# Replacements in a minibinder against an Aureispira protein

The target is a STAS/SEC14 domain-containing protein from an unclassified Aureispira.

Target sequence: MYIVERKDYGVKITFAGFIREKEMKAWQLEMVKLLKTLPDKFGMLIDMREMKAIPAESQQILMATQKIFKPHVLRSASITAAAITNMQFKRMGDKTKVNETKIFINALEVPNWEEVGETWIVKGTAPEEEGDA

Starting binder sequence: SELEELLNNPNDPPAQKAEKQEIQRSYQEKMEQLRQFAVEEGMSPEEYAREMSILQIMRSMIMLDIDDEFDALQ

Here is the predicted structure of the unmutated complex.
């Protein structure tokens, strides 16, 4: 299932359970409609903590939707809860600039993940994990 | 596929293409590490599939961000 919420910073998306092609298409249509009512630039929080494996067809729709939204997303935070993918990636290869607009937060390591994600989205502060200098 | 289109865009400048290739190589390595961990720790098929999906989604998001980064620099 999915939940889409308007927030002061922009949009919060929650994905939970299995999301098959038809449900992901419904989500995409809702996102496209929502985009027409959002400001030109906004922030995005994507909560995937309870998302299960999704089929390739659903992943393709997710990617196509992200492509539509990308020009409008000032900063985003994506939240996971996964044992192996739990590393917080600032950017792939420290030489890229991707982490200037996007972070990944593992909720298993960051209990206040929503506050951390919102601070990144609103302030553009590159958050460090608690205990980093 | 969408990933193949992103990786094989003939209009990508060499630096942009190189960055996408580096991300692809790095995520292939992470996926191999996940496979080895699943065998070693006895990860359930459901948990393995879930973590693989997360890696695939993260790779796709980064690939799209690389396009936006280079467009902003143009």
């Amino acid at each position: 299932m999915y939940i889409v919420e308007r927030k002061d910073y922009g949009v919060k998306i929650t994905f939970a359970g299995f999301i098959r092609e038809k449900e992901m298409k419904a989500w995409q249509l809702e996102m496209v409609k929502l985009l027409k009512t959002l400001p030109d630039k906004f922030g995005m929080l994507i909560d995937m903590r309870e998302m299960k494996a999704i089929p390739a067809e659903s992943q393709q729709i997710l990617m196509a939707t992200q492509k539509i939204f990308k020009p409008h997303v000032l900063r985003s935070a994506s939240i996971t809860a996964a044992a192996i993918t739990n590393m917080q990636f600032k950017r792939m290869g420290d030489k890229t600039k991707v982490n200037e607009t996007k972070i990944f937060i593992n909720a298993l390591e960051v209990p206040n993940w929503e506050e951390v994600g919102e601070t990144w989205i609103v302030k553009g502060t590159a958050p460090e994990e608690e205990g980093d200098a | 596929s969408e990933l193949e289109e992103l990786l094989n865009n003939p209009n990508d400048p060499p630096a942009q293409k190189a960055e996408k290739q580096e991300i692809q190589r790095s995520y292939q390595e992470k996926m191999e590490q996940l496979r080895q961990f699943a065998v070693e720790e006895g990860m359930s098929p459901e948990e393995y599939a879930r973590e693989m999906s997360i890696l695939q989604i993260m790779r796709s998001m980064i690939m799209l961000d690389i396009d936006d980064e280079f467009d902003a620099l143009q």

All structures and effects on binding described here are computed estimates, and none has been tested experimentally.

## p.Leu3Asn

Which label fits p.Leu3Asn: beneficial, detrimental or neutral? Neutral, by prediction. Neither leucine nor asparagine at this position in the binder's first helix touches the target steadily. Neighbouring Glu2 loses contact with target Met63, apparently at little cost. The starting design remains the parent sequence.

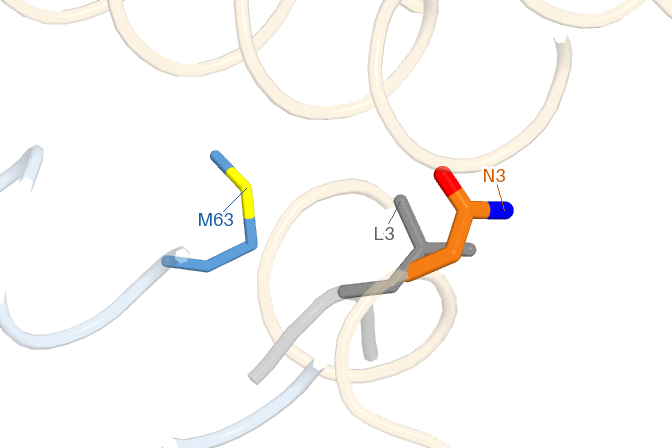
The p.Leu3Asn replacement is shown near target Met63, with the old side chain gray, the new one orange and target residues blue. Only one of the repeated predictions is pictured each time, with dashes for its possible hydrogen bonds; only those that persist from model to model count as bonds in the text.

## p.Arg50Glu

What does p.Arg50Glu do to affinity for the target? It reduces the predicted affinity. Arg50, in the binder's third helix, hydrogen-bonds to the backbone of target Arg49, Met51 and Ala81 and rests against Lys52. Glutamate cannot donate such bonds to backbone carbonyls, a likely cause, although the mutant cannot be placed reliably on the target. Arg50 stays.

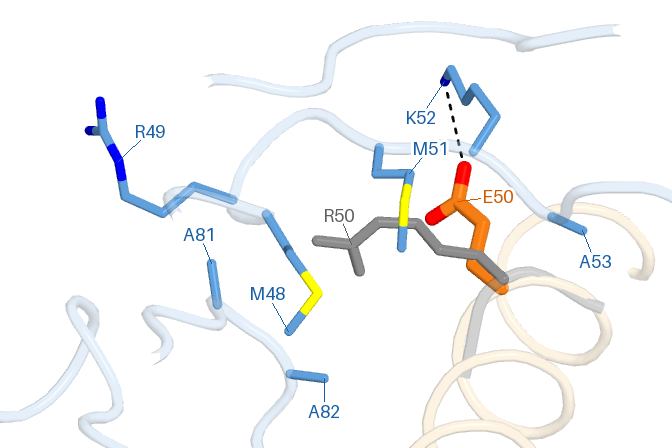
The p.Arg50Glu replacement is shown with target Arg49, Met51, Lys52 and Ala81.

## p.Glu47Lys

How does p.Glu47Lys affect the bound state? The modelled bound state is destabilised. Binder Glu47, in the third helix, has no lasting contact with the target, and the mutant's placement is uncertain, so contacts offer no explanation. Reversing the charge might disturb the helix or the local electrostatics. The replacement is dropped.

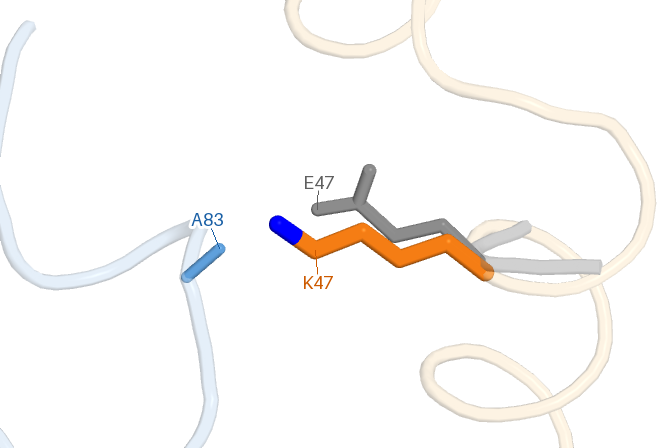
The p.Glu47Lys replacement is shown near target Ala83.

## p.Lys30Asp and p.Leu64Phe

Is the mutant carrying p.Lys30Asp and p.Leu64Phe a worse binder than the parent sequence? No, it is predicted to bind about the same. In the binder's second helix, Lys30 lies against target Phe89 and Met92, whereas the shorter aspartate meets Met87. In the third, Phe64 keeps leucine's contacts with target Met63 and Lys67 and adds Gln66. Each replacement may be harmless, or their effects may cancel. Neither is kept.

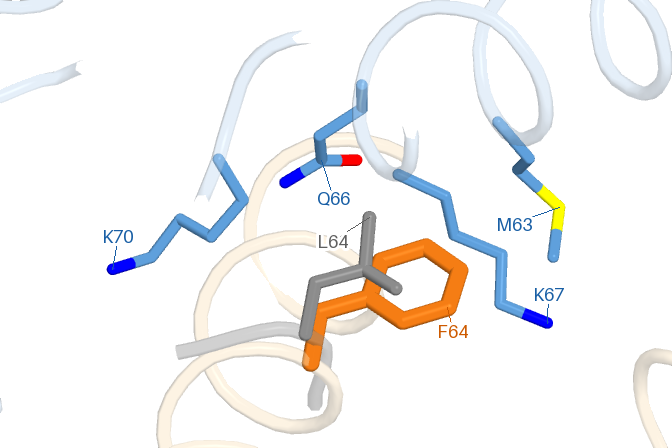
The p.Leu64Phe replacement is shown with target Met63, Gln66, Lys67 and Lys70.

## p.Glu19Met and p.Leu34Ile

Do p.Glu19Met and p.Leu34Ile compromise recognition of the target? Yes, predicted recognition suffers. Both lie in the binder's second helix. Glu19 only grazes target Thr96 and Lys97, while methionine settles against Thr96. Residue 34 touches target Ile84 as either leucine or isoleucine. These contacts do not explain the decline. Isoleucine's branching near the backbone suits a helix less well, but neither replacement can be singled out, and both are dropped.

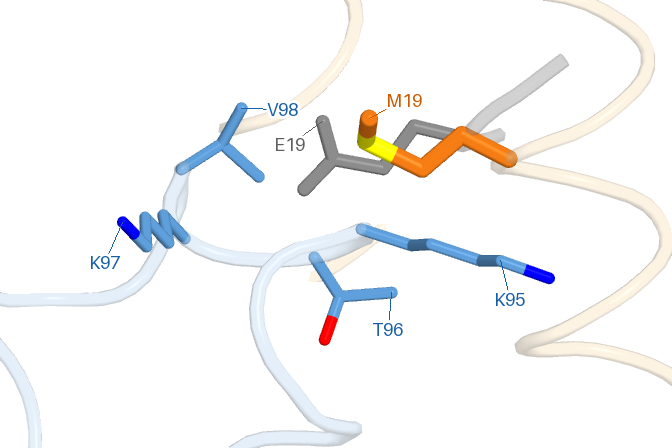
The p.Glu19Met replacement is shown with target Lys95, Thr96, Lys97 and Val98.

## p.Glu51Gln

Does p.Glu51Gln raise binding? It does, according to the prediction. Glu51, in the binder's third helix, lies along the target loop of Ala82, Ala83 and Ile84 and hydrogen-bonds to its backbone. Glutamine retains only the Ala82 contact, and binder Arg50 loses its bonds to target Arg49 and Met51. The gain is therefore not evident from the contacts; perhaps a neutral amide is easier to bury against this nonpolar loop than a charge. This mutant becomes the parent sequence.

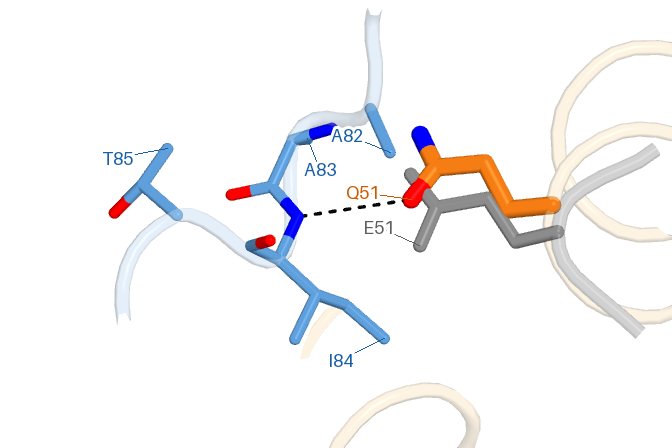
The p.Glu51Gln replacement is shown with target Ala82, Ala83, Ile84 and Thr85.

## p.Glu22Asn and p.Leu64Tyr

Are p.Glu22Asn and p.Leu64Tyr together beneficial, detrimental or neutral? Detrimental, by prediction. In the binder's second helix, asparagine gives up the contact between Glu22 and target Met92. Tyr64 still touches target Met63 but trades Lys70 for Lys67. The binder also loses the hydrogen bond from Gln56 to target Gln59 and the salt bridge from Asp68 to target Lys70. The bulky ring may unsettle the third helix, though either replacement could be responsible. Neither is kept.

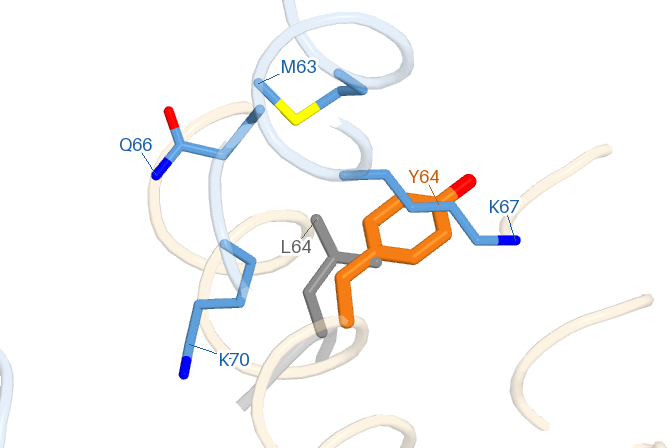
The p.Leu64Tyr replacement is shown with target Met63, Gln66, Lys67 and Lys70.

## p.Glu22His

What does p.Glu22His do to affinity? It leaves predicted affinity about where it was. Like asparagine, histidine at binder position 22 loses touch with target Met92, so that contact seems dispensable. This casts suspicion on Tyr64 in the previous mutant without isolating it. The parent sequence keeps Glu22.

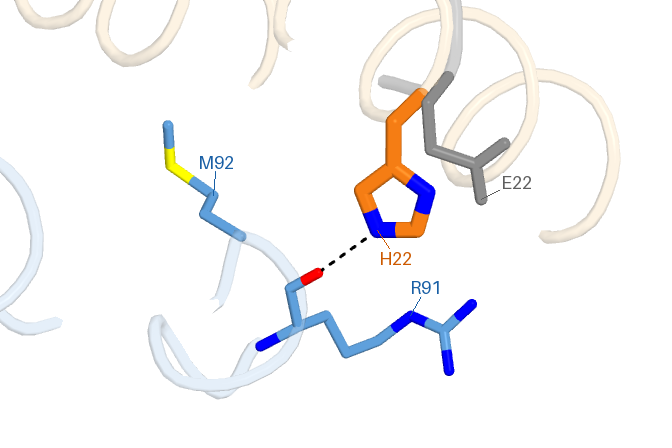
The p.Glu22His replacement is shown with target Arg91 and Met92.

## p.Gln51Trp

What is the impact of p.Gln51Trp on the bound state? The modelled bound state is greatly destabilised. Binder Gln51 rests against target Ala82, whereas the tryptophan mutant has no trustworthy placement. A large, rigid indole probably cannot fit so near the loop. Gln51 stays.

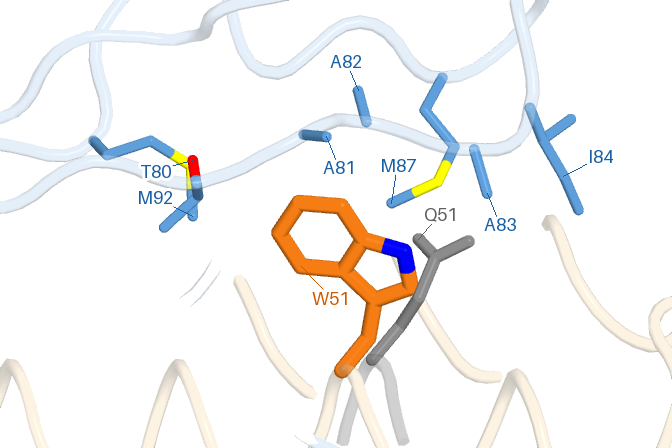
The p.Gln51Trp replacement is shown with target Thr80, Ala81, Ala82, Ala83 and Ile84.

## p.Gln51Arg

Does the binder do worse with p.Gln51Arg than the parent sequence does? Yes, it is predicted to bind worse. Glutamine sits against target Ala82, but arginine merely brushes Ala82, Ala83 and Ile84. Taken with glutamate and tryptophan, this suggests that the loop prefers an uncharged side chain of moderate size. The replacement is dropped.

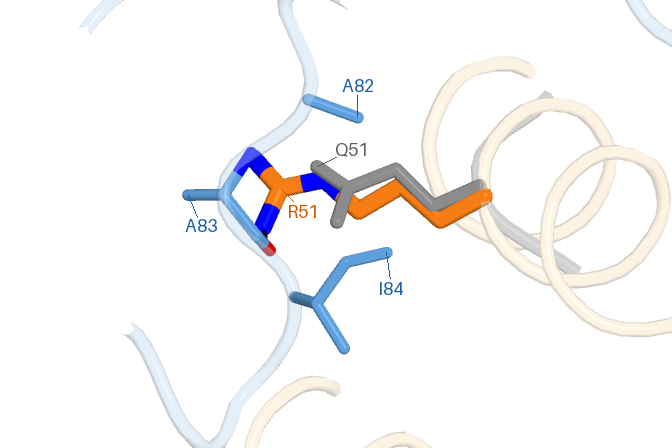
The p.Gln51Arg replacement is shown with target Ala82, Ala83 and Ile84.

## p.Arg50Lys

Does p.Arg50Lys compromise recognition? Yes, predicted recognition is severely compromised. Binder Arg50 lies against target Met51 and Lys52 and hydrogen-bonds to the backbone of Ala81. Lysine exchanges all this for a bond to the backbone of target Arg49. Positive charge alone seems insufficient: arginine's flat guanidinium group probably supplies reach and bonding geometry that both lysine and glutamate lack. Arg50 stays.

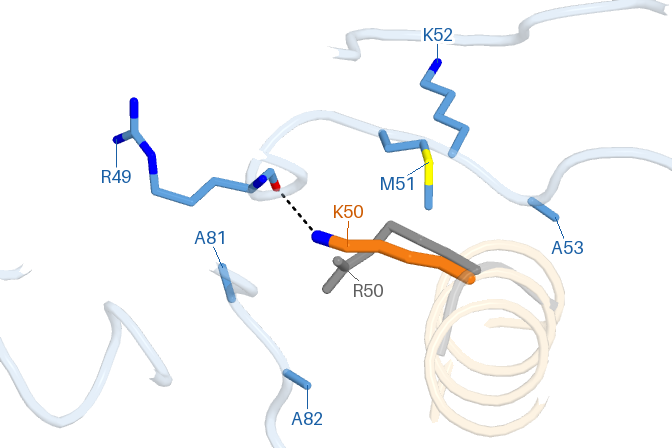
The p.Arg50Lys replacement is shown with target Arg49, Met51, Lys52 and Ala81.

## p.Asp71Ala

Does p.Asp71Ala raise binding? It does, in the model. Neither residue at this position, late in the binder's third helix, makes steady contact with the target. However, binder Leu3 now nestles against target Gln59, Gln60 and Met63. Alanine favors helices more than aspartate does, so it may steady the fold and indirectly help seat the first helix. This mutant becomes the parent sequence.

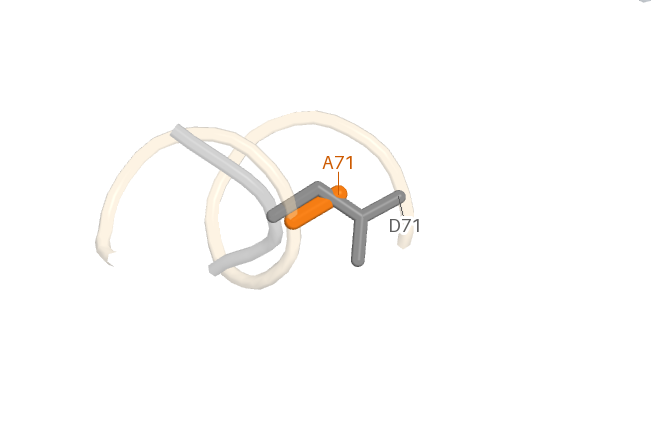
The p.Asp71Ala replacement is shown with no target residue near enough to draw.

## p.Glu69Asp

Is p.Glu69Asp beneficial, detrimental or neutral? It is predicted to be detrimental. Glu69, in the binder's third helix, skims target Thr96 and Val98, and aspartate skims only Val98. Binder Leu55 gains contact with target Thr85 and Asp65 with Lys70, but Leu3 loses its hold on target Gln59, Gln60 and Met63. Aspartate's poor helix propensity may undo what Ala71 achieves. The replacement is dropped.

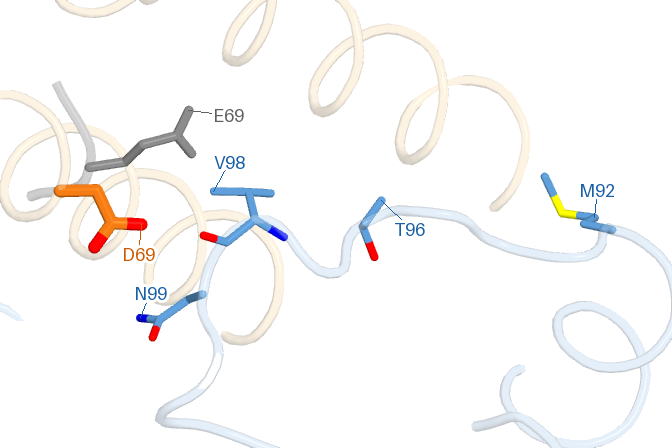
The p.Glu69Asp replacement is shown with target Met92, Thr96, Val98 and Asn99.

## p.Asp65Glu and p.Glu69Tyr

What do p.Asp65Glu and p.Glu69Tyr do to affinity? Together they raise the predicted affinity. Asp65, in the binder's third helix, forms salt bridges with target Lys70 and Lys102 and touches Val98. The longer glutamate keeps the Lys70 bridge, lies along both lysines and hydrogen-bonds to target Thr101. Tyr69 gives target Val98 a nonpolar ring to rest on, where glutamate hardly touched it. Binder Gln51 also gains bonds to the backbone of target Ala81 and Ala83. The credit cannot be divided from this mutant, which becomes the parent sequence.

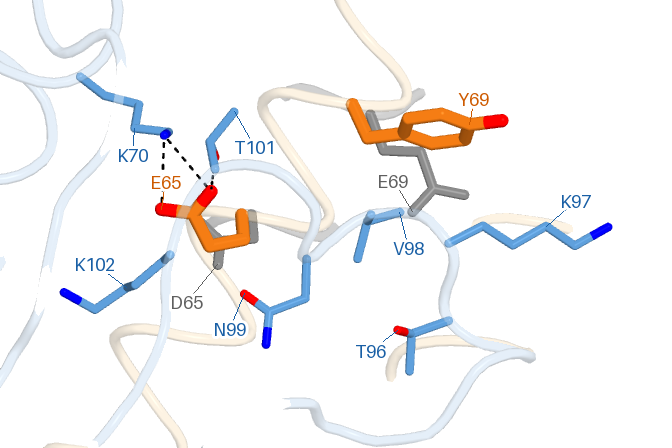
The p.Asp65Glu and p.Glu69Tyr replacements are shown with target Lys70, Val98, Thr101 and Lys102.

## p.Glu65Asp

How does p.Glu65Asp affect the bound state? The modelled bound state is destabilised. Aspartate at binder position 65 bridges to target Lys70 and Lys102 again, but loses the Thr101 hydrogen bond and the close fit along the lysines. Because Tyr69 remains, this mutant shows that glutamate itself contributes, probably through its extra reach. Glu65 stays.

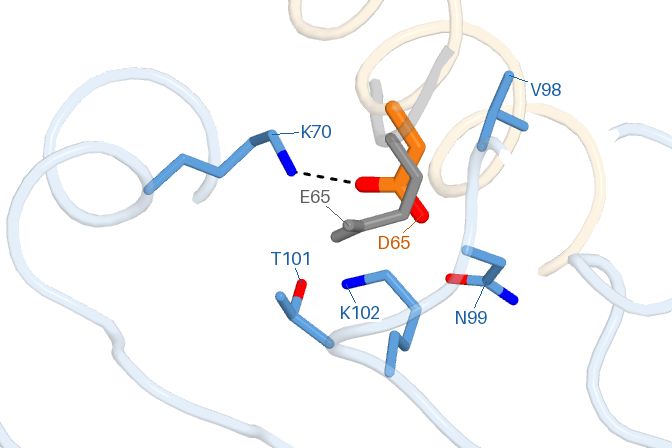
The p.Glu65Asp replacement is shown with target Lys70, Thr101 and Lys102.

## p.Met58Lys

Is the p.Met58Lys mutant a worse binder than the parent sequence? Yes, it is predicted to bind far worse. Met58, midway along the binder's third helix, presses against Phe104 on a target strand. Lysine still reaches Phe104, but the binder shifts, separating its Leu3, Leu34 and Leu64 from target Gln60, Ile84 and Met63, respectively. The likely cause is a charge forced into a hydrophobic patch. Met58 stays.

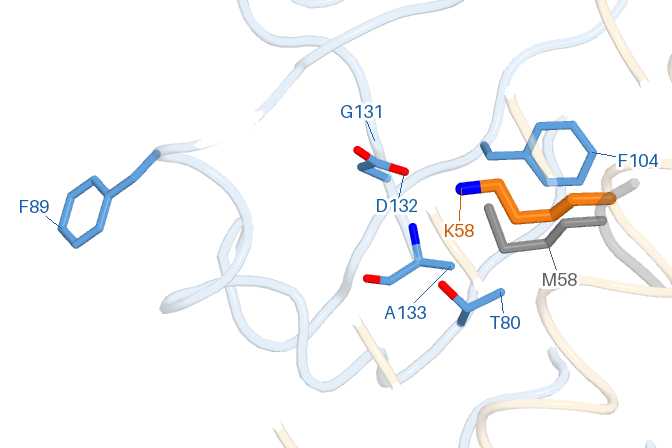
The p.Met58Lys replacement is shown with target Thr80, Phe89 and Phe104.

## p.Leu64Phe

Does p.Leu64Phe compromise recognition? Yes, predicted recognition falls sharply. Binder Leu64 fits against Met63, Gln66 and Lys67 on a target helix, and phenylalanine loses Gln66. Other contacts rearrange, with binder Gln51 losing its bond to target Ala81 and Leu3 leaving target Gln60. The same replacement is tolerated alongside p.Lys30Asp in the starting design, so its cost seems to depend on context: the present interface may have less room to adjust to a ring. Leu64 stays.

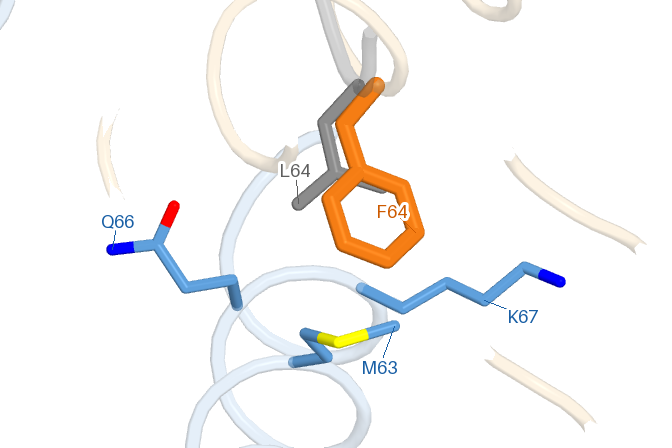
The p.Leu64Phe replacement is shown with target Met63, Gln66 and Lys67.

## What the predictions favor

The best design carries p.Glu51Gln, p.Asp65Glu, p.Glu69Tyr and p.Asp71Ala. It is predicted to bind far better than the starting design, and its interface is modelled with confidence.

Final binder sequence: SELEELLNNPNDPPAQKAEKQEIQRSYQEKMEQLRQFAVEEGMSPEEYARQMSILQIMRSMIMLEIDDYFAALQ

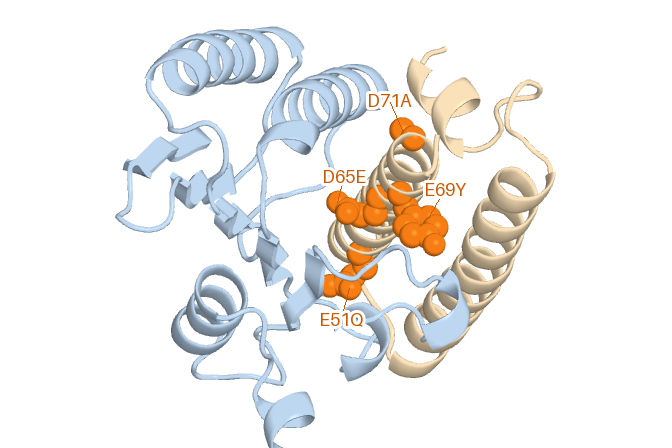
The final complex shows the target in pale blue, the binder in pale orange and side chains that differ from the start as orange spheres.

The binder's third helix carries most of the interface. At one end, the predictions favor arginine at 50 and a neutral, medium-sized glutamine at 51, both hydrogen-bonding to target loop backbone. In the middle, they favor nonpolar methionine at 58 against target Phe104 and leucine at 64 against Met63. Binder Ile57, Met61 and Ile62 extend this hydrophobic face, while Leu34 and Phe37 cover target Ile84, although their individual importance is unresolved.

At the other end, the predictions favor glutamate at 65, long enough to engage target Lys70, Thr101 and Lys102. Tyrosine at 69 accompanies it against target Val98, with its separate contribution unknown. Alanine at 71 appears to help without touching the target.

The predictions argue against lysine at binder positions 47 and 58, glutamate or lysine at 50, bulk or charge at 51, and aspartate at 65, 69 or 71. Aromatic rings at 64 are risky, especially once the surrounding interface has changed.